# A helical minibinder against the ribonuclease P protein

The starting design is an 80-residue, three-helix minibinder that lays its second helix across the β-strands of the ribonuclease P protein component from Peptococcus. All structures and binding effects here are computational predictions, with no experimental measurement behind them.

Target sequence: MLQKANRLRHPAAFQAVYNHKKSLANRHLVCYLLPRADGGATRFGFSISKKVGKAHTRNQLKRRLSEITRLHLADIRSGYDVIIIVRRPAVALSYAALQKAYLTLLGKGGLYDAPR

Starting binder: MSERRRYRRLLAQLRELFTAMVEASKRDDEDAFDEPLTKAFRLRNYVVEYFNPKDSKEGKRIANMFEDVFEEVLDELDEQ

Folding the sequences together gives this model.
Amino acid sequence: MLQKANRLRHPAAFQAVYNHKKSLANRHLVCYLLPRADGGATRFGFSISKKVGKAHTRNQLKRRLSEITRLHLADIRSGYDVIIIVRRPAVALSYAALQKAYLTLLGKGGLYDAPR
Amino acid sequence: MSERRRYRRLLAQLRELFTAMVEASKRDDEDAFDEPLTKAFRLRNYVVEYFNPKDSKEGKRIANMFEDVFEEVLDELDEQ
């Protein structure tokens, strides 16, 4: 479970990230980034539309992304607010494929470096 | 440039990006797919920012029309 310090919760905080307009996408995920003015811990919000699937499917995707984030947090740069939007094709991914798609996307955004 | 002409130009850009994504998907070329998809989301963000600060009924209406087309394009892309 991702700790509270790493969760993006307020609607205003989500809107601020969207308004910054820095986004990256692949077939499965979209990533929006906003550098935090205070340089605090990176916070993650996961947005999964009802179009992606039924509630249990959306909850599973959110749990998987939260777990992947928690397990790799030491390799993710601090100081950002991040929104991850899940696209419909992500439903078909295994856990390992989802992890690769997610961390690769964060890497393209400059937030993730694999351990040496 | 009038808002109507700007809106038509933005839609044309979205259609070009959609075409590029479809062609990249046919080639199974992930990088060629990801780039126009990224640009499409940036284009959507631009539309929201450009028309939303006007805080007018016409600006809001245009932004909503673009959003509807954008979501239709994404739905069609995901059905490929």
């Amino acid at each position: 479970m991702l700790q509270k310090a790493n969760r993006l919760r307020h609607p205003a905080a989500f809107q601020a990230v969207y308004n910054h307009k820095k986004s990256l996408a692949n077939r499965h995920l979209v990533c929006y980034l906003l550098p935090r003015a205070d340089g605090g811990a990176t916070r993650f919000g996961f947005s999964i539309s009802k179009k992606v699937g039924k509630a249990h499917t959306r909850n599973q995707l959110k749990r998987r992304l939260s777990e992947i984030t928690r397990l790799h947090l030491a390799d993710i740069r601090s100081g950002y607010d991040v929104i991850i939007i899940v696209r419909r094709p992500a439903v078909a991914l295994s856990y390992a494929a989802l992890q690769k798609a997610y961390l690769t996307l964060l890497g393209k955004g400059g937030l993730y470096d694999a351990p040496r | 440039m009038s808002e109507r002409r700007r809106y038509r130009r933005l839609l044309a850009q979205l259609r070009e990006l959609f075409t590029a994504m479809v062609e990249a998907s046919k080639r199974d070329d992930e990088d060629a797919f990801d780039e126009p998809l990224t640009k499409a989301f940036r284009l959507r963000n631009y539309v929201v920012e450009y028309f939303n600060p006007k805080d007018s009924k016409e600006g809001k209406r245009i932004a909503n029309m673009f959003e509807d087309v954008f979501e239709e394009v994404l739905d069609e892309l995901d059905e490929q």

On helix 2, binder Leu37, Thr38 and Phe41 cover target Leu24, Ala25, Asn26 and Val30, while Arg42 and Asn45 hydrogen-bond to target Ser23 and Tyr32. At one end, binder Ser25 and Phe33 meet target Arg27, and Asp31 and Asp34 pair with target Lys108; at the other, binder Glu49 pairs with Lys21. Helix 3 offers Glu71, Asp75 and Asp78 to the target's Lys51, Arg87 and Arg88.

Substitutions are always in the binder. Each variant is built on and compared with the reference, the best design so far.

## Helix 2 along the target's strands

F33D+E79Q scores far below the starting design. Binder Phe33 rests against target Arg27, whereas Glu79 has no lasting partner. Aspartate could complement the arginine's charge but lacks the ring's broad surface, and the variant cannot be placed reliably on the target.

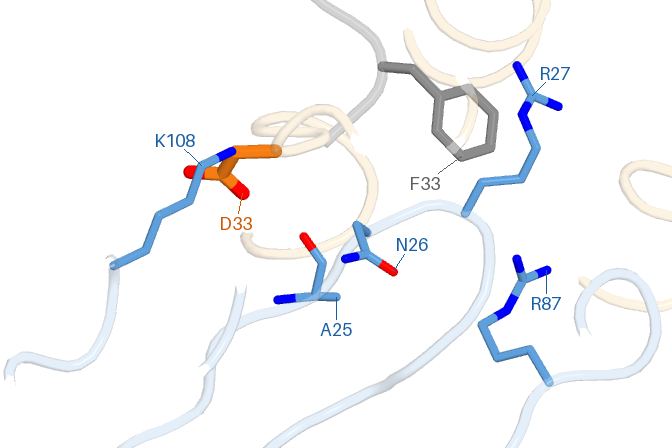
F33D, overlaid on the earlier pose near target Arg27 and Asn26, with the old side chain gray, the new one orange and target residues blue. In every panel, a dashed line is a polar contact in that particular model; some don't hold up in repeat predictions, and the text doesn't count them.

F33Y+L37P+L77K also falls far below, its binding mode uncertain. Tyrosine keeps a ring at 33, and binder Leu77 only grazes target Arg87. The likeliest culprit is proline, which replaces the leucine covering target Ala25 and Asn26 and tends to disrupt helices.

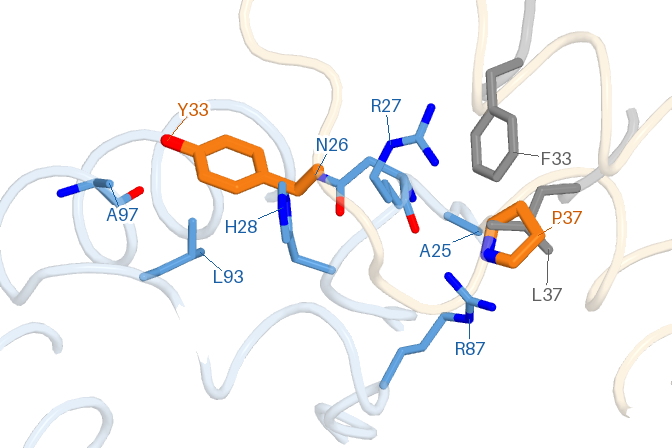
L37P and F33Y, overlaid on the earlier pose near target Ala25, Asn26 and Arg27.

With L37T+L74N+D75W, the score is again far below the reference. No dependable pose emerges. Threonine shortens the side chain over target Ala25, asparagine replaces a leucine bordering target Arg87, and tryptophan removes the charge that pairs with target Lys51 and Arg88. Any of these could contribute.

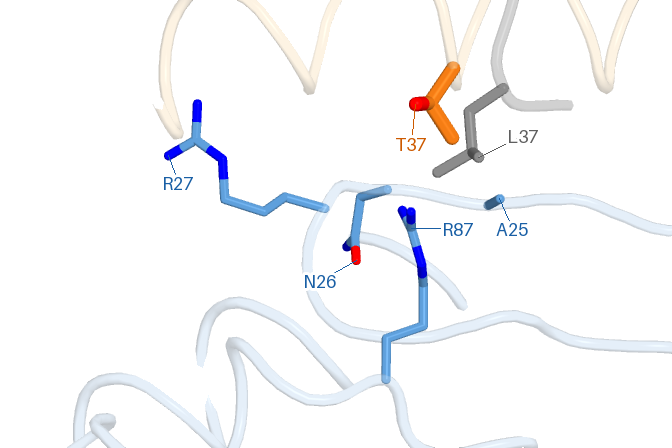
L37T beside target Ala25, Asn26 and Arg87.

F33M+F41E scores far below too, and its docking is unresolved. Both rings are gone: the one against target Arg27 and the one over target Ala25 and Val30. Putting a carboxylate on that nonpolar patch probably costs water interactions that the target cannot replace.

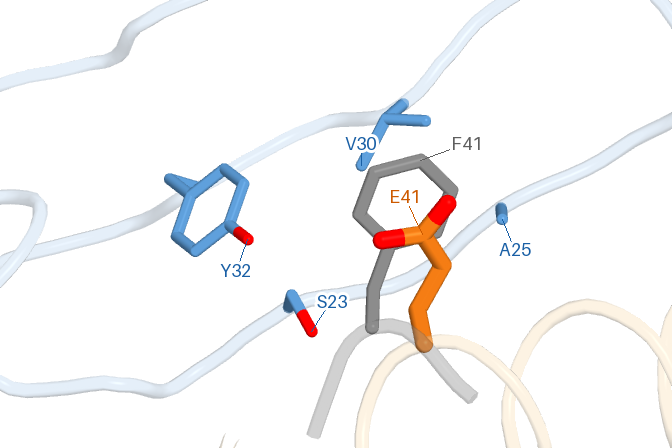
F41E beside target Ala25, Val30 and Tyr32.

F41Y+E76R scores above the starting design and becomes the reference. Binder Tyr41 keeps the ring against target Val30, though no longer against Ala25, and position 76 has no persistent partner before or after. The contacts do not explain the gain.

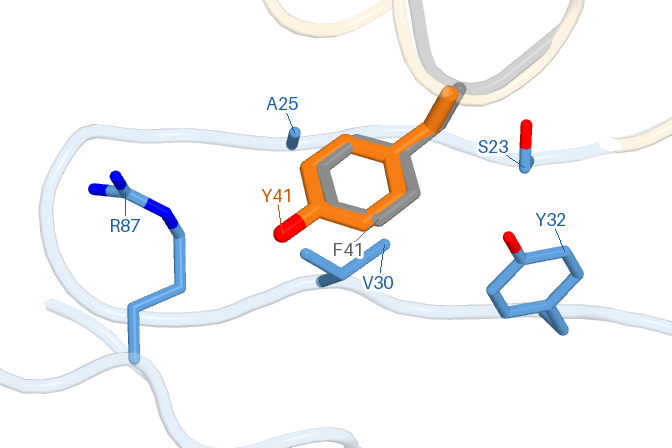
F41Y among target Ala25, Val30, Tyr32 and Arg87.

## The flanks and middle of helix 2

D34E+R42L+E49T+E71I comes in below the reference. Binder Glu34 preserves the contact with target Asn26 and the salt bridge to Lys108. Leu42 lies against target Lys21 and Ser23 but loses arginine's hydrogen bond to the Ser23 backbone, a plausible cost. Positions 49 and 71 are marginal before and after.

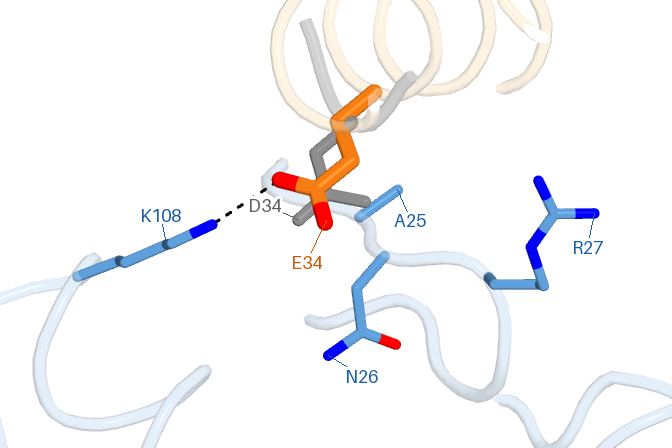
D34E beside target Asn26 and Lys108.

T38A+N45H+E71D scores above the reference and is carried forward. Binder Ala38 gives up threonine's hydrogen bond to the target Ala25 backbone, stays against Leu24, and bonds to Ser23 through its own backbone. His45 trades asparagine's bond to target Tyr32 for contact with Tyr18, and Asp71 turns a glancing approach to target Lys51 into a salt bridge.

Binder Leu37 loses target Asn26, but Tyr41 now reaches target Ile85 and hydrogen-bonds to Arg87 and, through its backbone, Tyr32. The smaller residue at 38 may let the helix settle closer, although no substitution is tested alone.

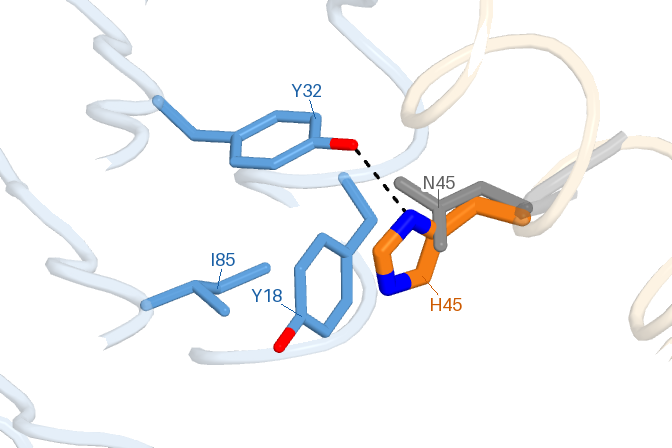
N45H near target Tyr18, Tyr32 and Ile85, with the old binder overlaid on the new pose.

D34S+Y41E+L74D drops far below the new reference and has no well-defined pose. Serine removes the charge facing target Lys108, and aspartate replaces the leucine near target Arg87. Glutamate again removes the ring at 41, which suggests that a nearby arginine cannot compensate for uncovering target Val30 and Ile85.

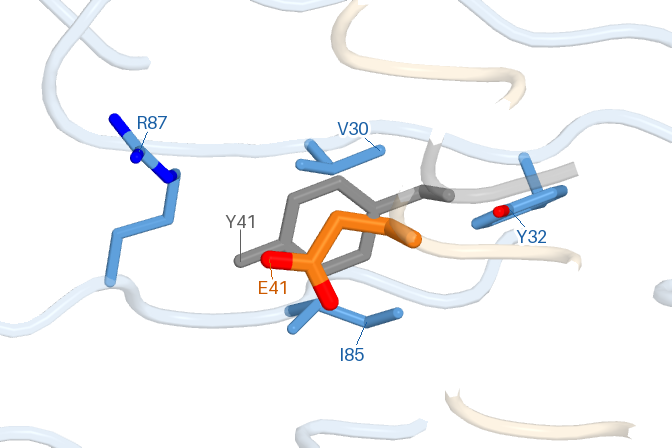
Y41E among target Val30, Tyr32, Ile85 and Arg87.

For A38N+E49Y+D71Q+L77E, the score is far below the reference. Its placement is unreliable, so causes are tentative. Asparagine may crowd the close approach to target Ser23 and Leu24, and glutamine cannot keep the salt bridge to target Lys51. Binder Glu49 and Leu77 have little contact to lose.

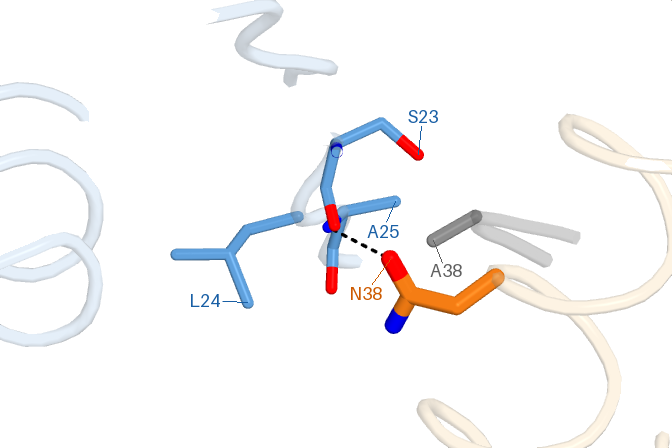
A38N beside target Ser23, Leu24 and Ala25.

F33T+E49K lands far below as well. Binder Lys49 gains a hydrogen bond to target Asn19, which glutamate only brushes, but Thr33 loses touch with target Arg27. The missing ring, or added positive charge facing a basic target, could outweigh the new bond.

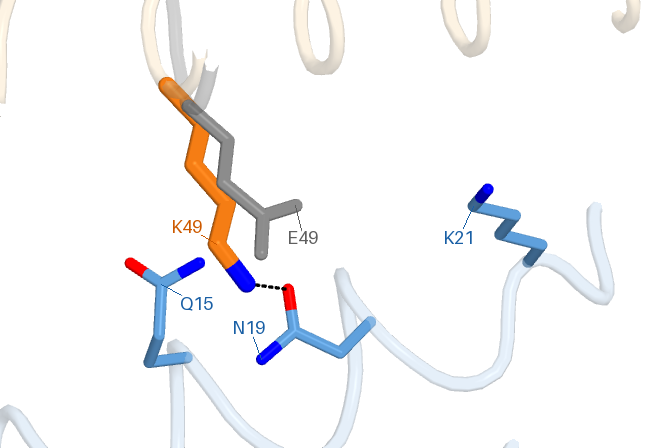
E49K near target Gln15, Asn19 and Lys21.

## The strand edge around target Ser23

R42N+I62L scores about level with the reference and is not kept. Binder Arg42 lies along target Lys21 and Ser23, hydrogen-bonding to Ser23 and, through its backbone, Tyr32. Asparagine keeps bonds to both and adds others to Tyr32 and the Lys21 backbone, but covers less surface, perhaps an even trade. Position 62 stays off the interface, and binder Phe33 loses target Arg27.

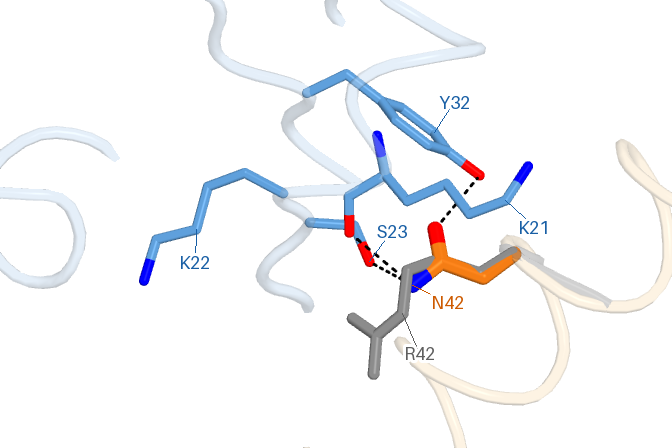
R42N among target Lys21, Ser23 and Tyr32.

R42K+E49L scores far below the reference. Binder Lys42 bonds to the target Lys21 backbone but loses arginine's bonds to Ser23, and Leu49 only skims the target. Binder Ala38 also loses its Ser23 bond and Phe33 its Arg27 contact, while Asp68 gains a salt bridge to target Lys51. Retaining the charge at 42 seems less useful than retaining the Ser23 bonds.

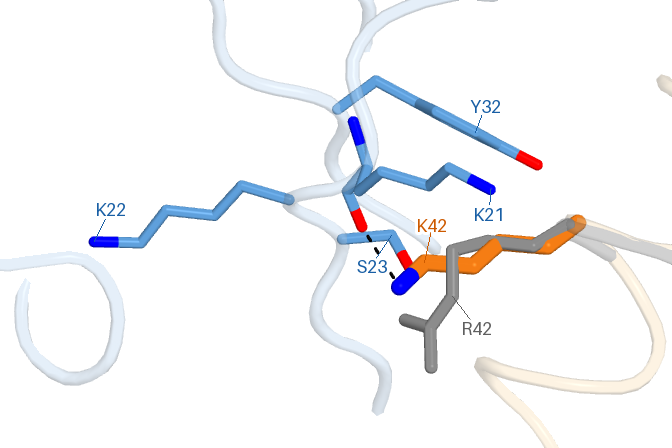
R42K among target Lys21, Ser23 and Tyr32.

R42Y+D78Y, too, ends up far below, with no trustworthy arrangement of the complex. A rigid ring at 42 may fit poorly against target Lys21 and Ser23. The other tyrosine removes the carboxylate that pairs with target Arg87 beside Pro89, so the blame cannot be divided.

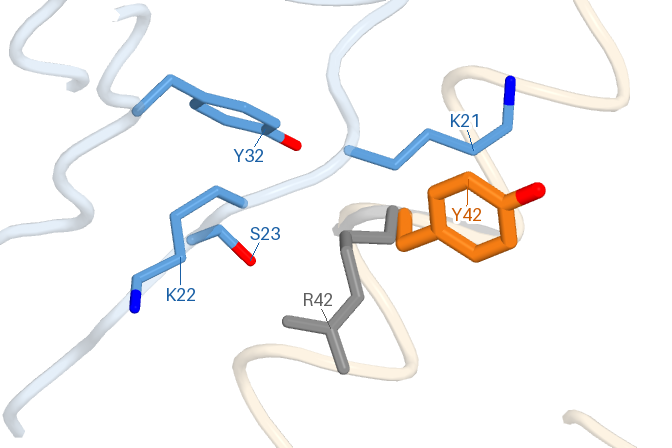
R42Y, overlaid on the earlier pose near target Lys21, Ser23 and Tyr32.

## Around target Arg87

P53K+L74M scores above the reference and replaces it. Position 53 has no regular target contact either way, and Met74, like leucine, only grazes target Arg87. Binder Arg42 gains contact with target Tyr32. Removing a proline may ease the end of helix 2, but the contacts offer little explanation.

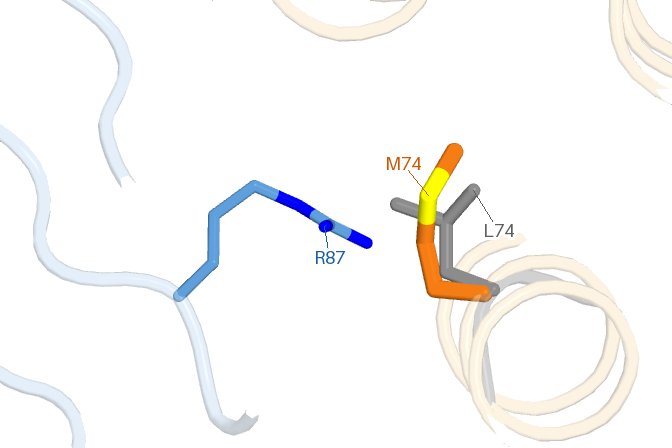
L74M beside target Arg87.

Y41M+H45R puts the score far below this reference. Binder Met41 still touches target Val30 but loses tyrosine's contacts with Ile85, Arg87 and Tyr32. Arg45 keeps target Tyr18 while losing Tyr32, to which histidine hydrogen-bonds in the reference. Binder Ala38 and Arg42 also loosen from target Ser23, although Leu37 regains Asn26. Flexible chains apparently seat this helix less well than the rings do.

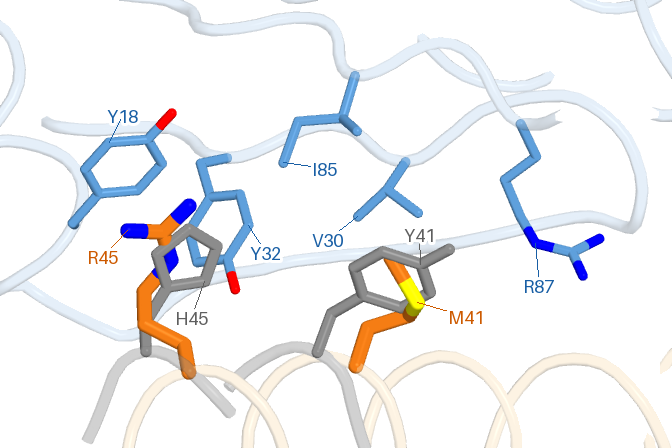
Y41M and H45R among target Tyr18, Val30, Tyr32, Ile85 and Arg87.

D34P+L77M+D78N scores far below the reference, and its position on the target is doubtful. The variant removes the acids that pair with target Lys108 and Arg87, and proline may also distort helix 2. Binder Leu77 makes only a fleeting approach to target Arg27, so methionine is a less obvious suspect.

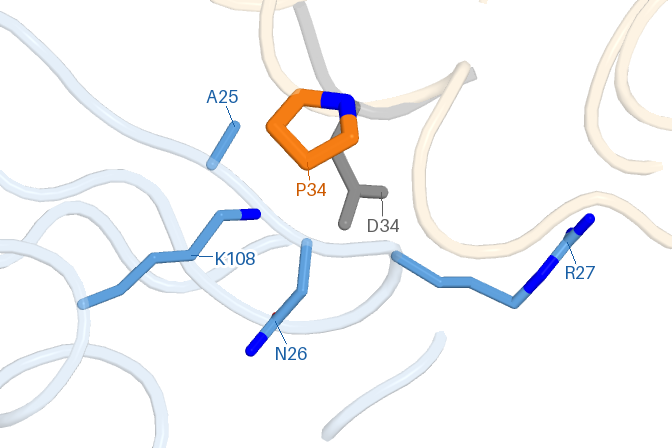
D34P, overlaid on the earlier pose near target Ala25, Asn26 and Lys108.

## From target Gln15 to Arg27

R42N+L43V+E49H+V73L rises above the reference and takes its place. Binder Asn42 keeps the bond to target Ser23 and again adds bonds to Tyr32 and the Lys21 backbone. His49 lies against target Gln15 and hydrogen-bonds to it, where glutamate hardly reaches. Positions 43 and 73 remain off the interface. Since R42N earlier came out level alongside I62L, His49 or the internal substitutions may supply the gain.

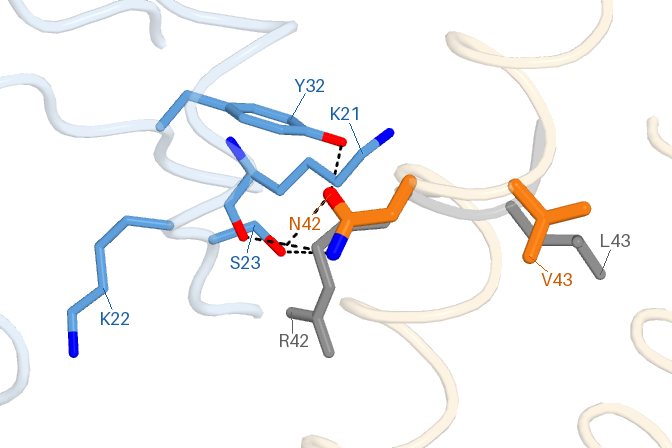
R42N and L43V near target Lys21, Ser23 and Tyr32.

S25P+A38L+Y46L scores far below the reference. Proline loses binder Ser25's hydrogen bond to target Arg27, while position 46 stays marginal to target Lys21. Leu38 extends to target Ala25 but gives up the backbone bond to Ser23. Binder Leu37 loses target Ala25, Tyr41 its bond to Arg87, and Asn42 its bond to Lys21, as though the added bulk wedges the helix away.

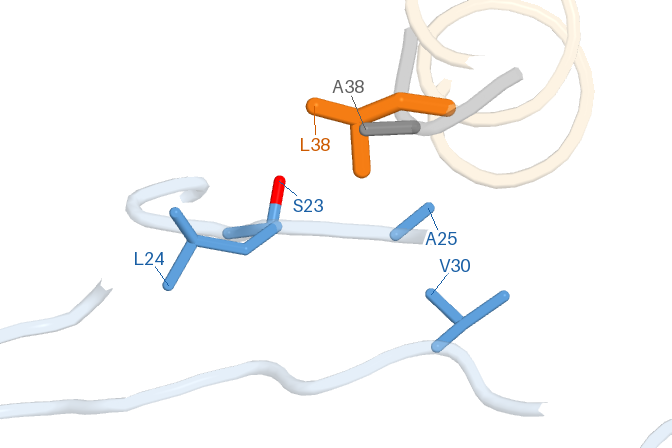
A38L among target Ser23, Leu24, Ala25 and Val30.

E3L+A38S+K39Q finishes below the reference. Binder Ser38 preserves alanine's contacts with target Ser23 and Leu24, and positions 3 and 39 have no lasting partners before or after. Binder His45 gains target Ile85 while Phe33 loses Arg27. These small shifts do not clearly account for the decline.

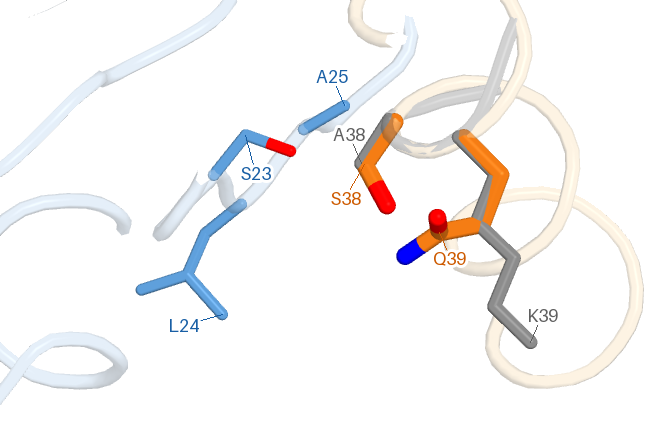
A38S and K39Q near target Ser23, Leu24 and Ala25.

## The whole interface

The best design is the R42N+L43V+E49H+V73L variant, which also inherits F41Y+E76R, T38A+N45H+E71D and P53K+L74M. It scores far above the start, with a confidently predicted interface.

Final binder: MSERRRYRRLLAQLRELFTAMVEASKRDDEDAFDEPLAKAYNVRHYVVHYFNKKDSKEGKRIANMFEDVFDELMDRLDEQ

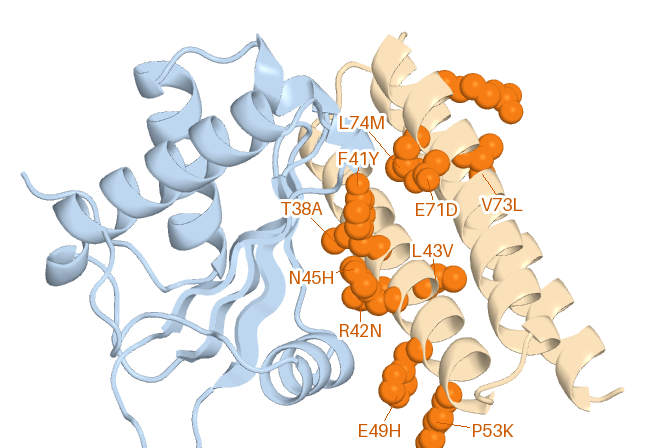
The final complex, with the target pale blue, the binder pale orange and side chains that differ from the start as orange spheres.

Substitutions came in groups, so preferences at single positions remain inferences. The predictions favor an intact helix 2 lying close to the target's strands. At its center, binder position 41 suits tyrosine, covering target Val30 and Ile85 and bonding to Arg87. Position 38 suits alanine against target Ser23 and Leu24. Position 42 suits a side chain that hydrogen-bonds to target Ser23, either asparagine or arginine.

Toward one end, the favored design has histidines at 45 and 49 against target Tyr18 and Gln15. Toward the other, it keeps Leu37 over target Ala25, with Phe33 and Ser25 at target Arg27. Around the rim, aspartates at 34, 71, 75 and 78 meet target Lys108, Lys51, Arg88 and Arg87, respectively.

The predictions argue against prolines at contacting helical positions, bulk at 38, an acid or flexible chain at 41, replacing Phe33, and stripping the rim of its negative charge.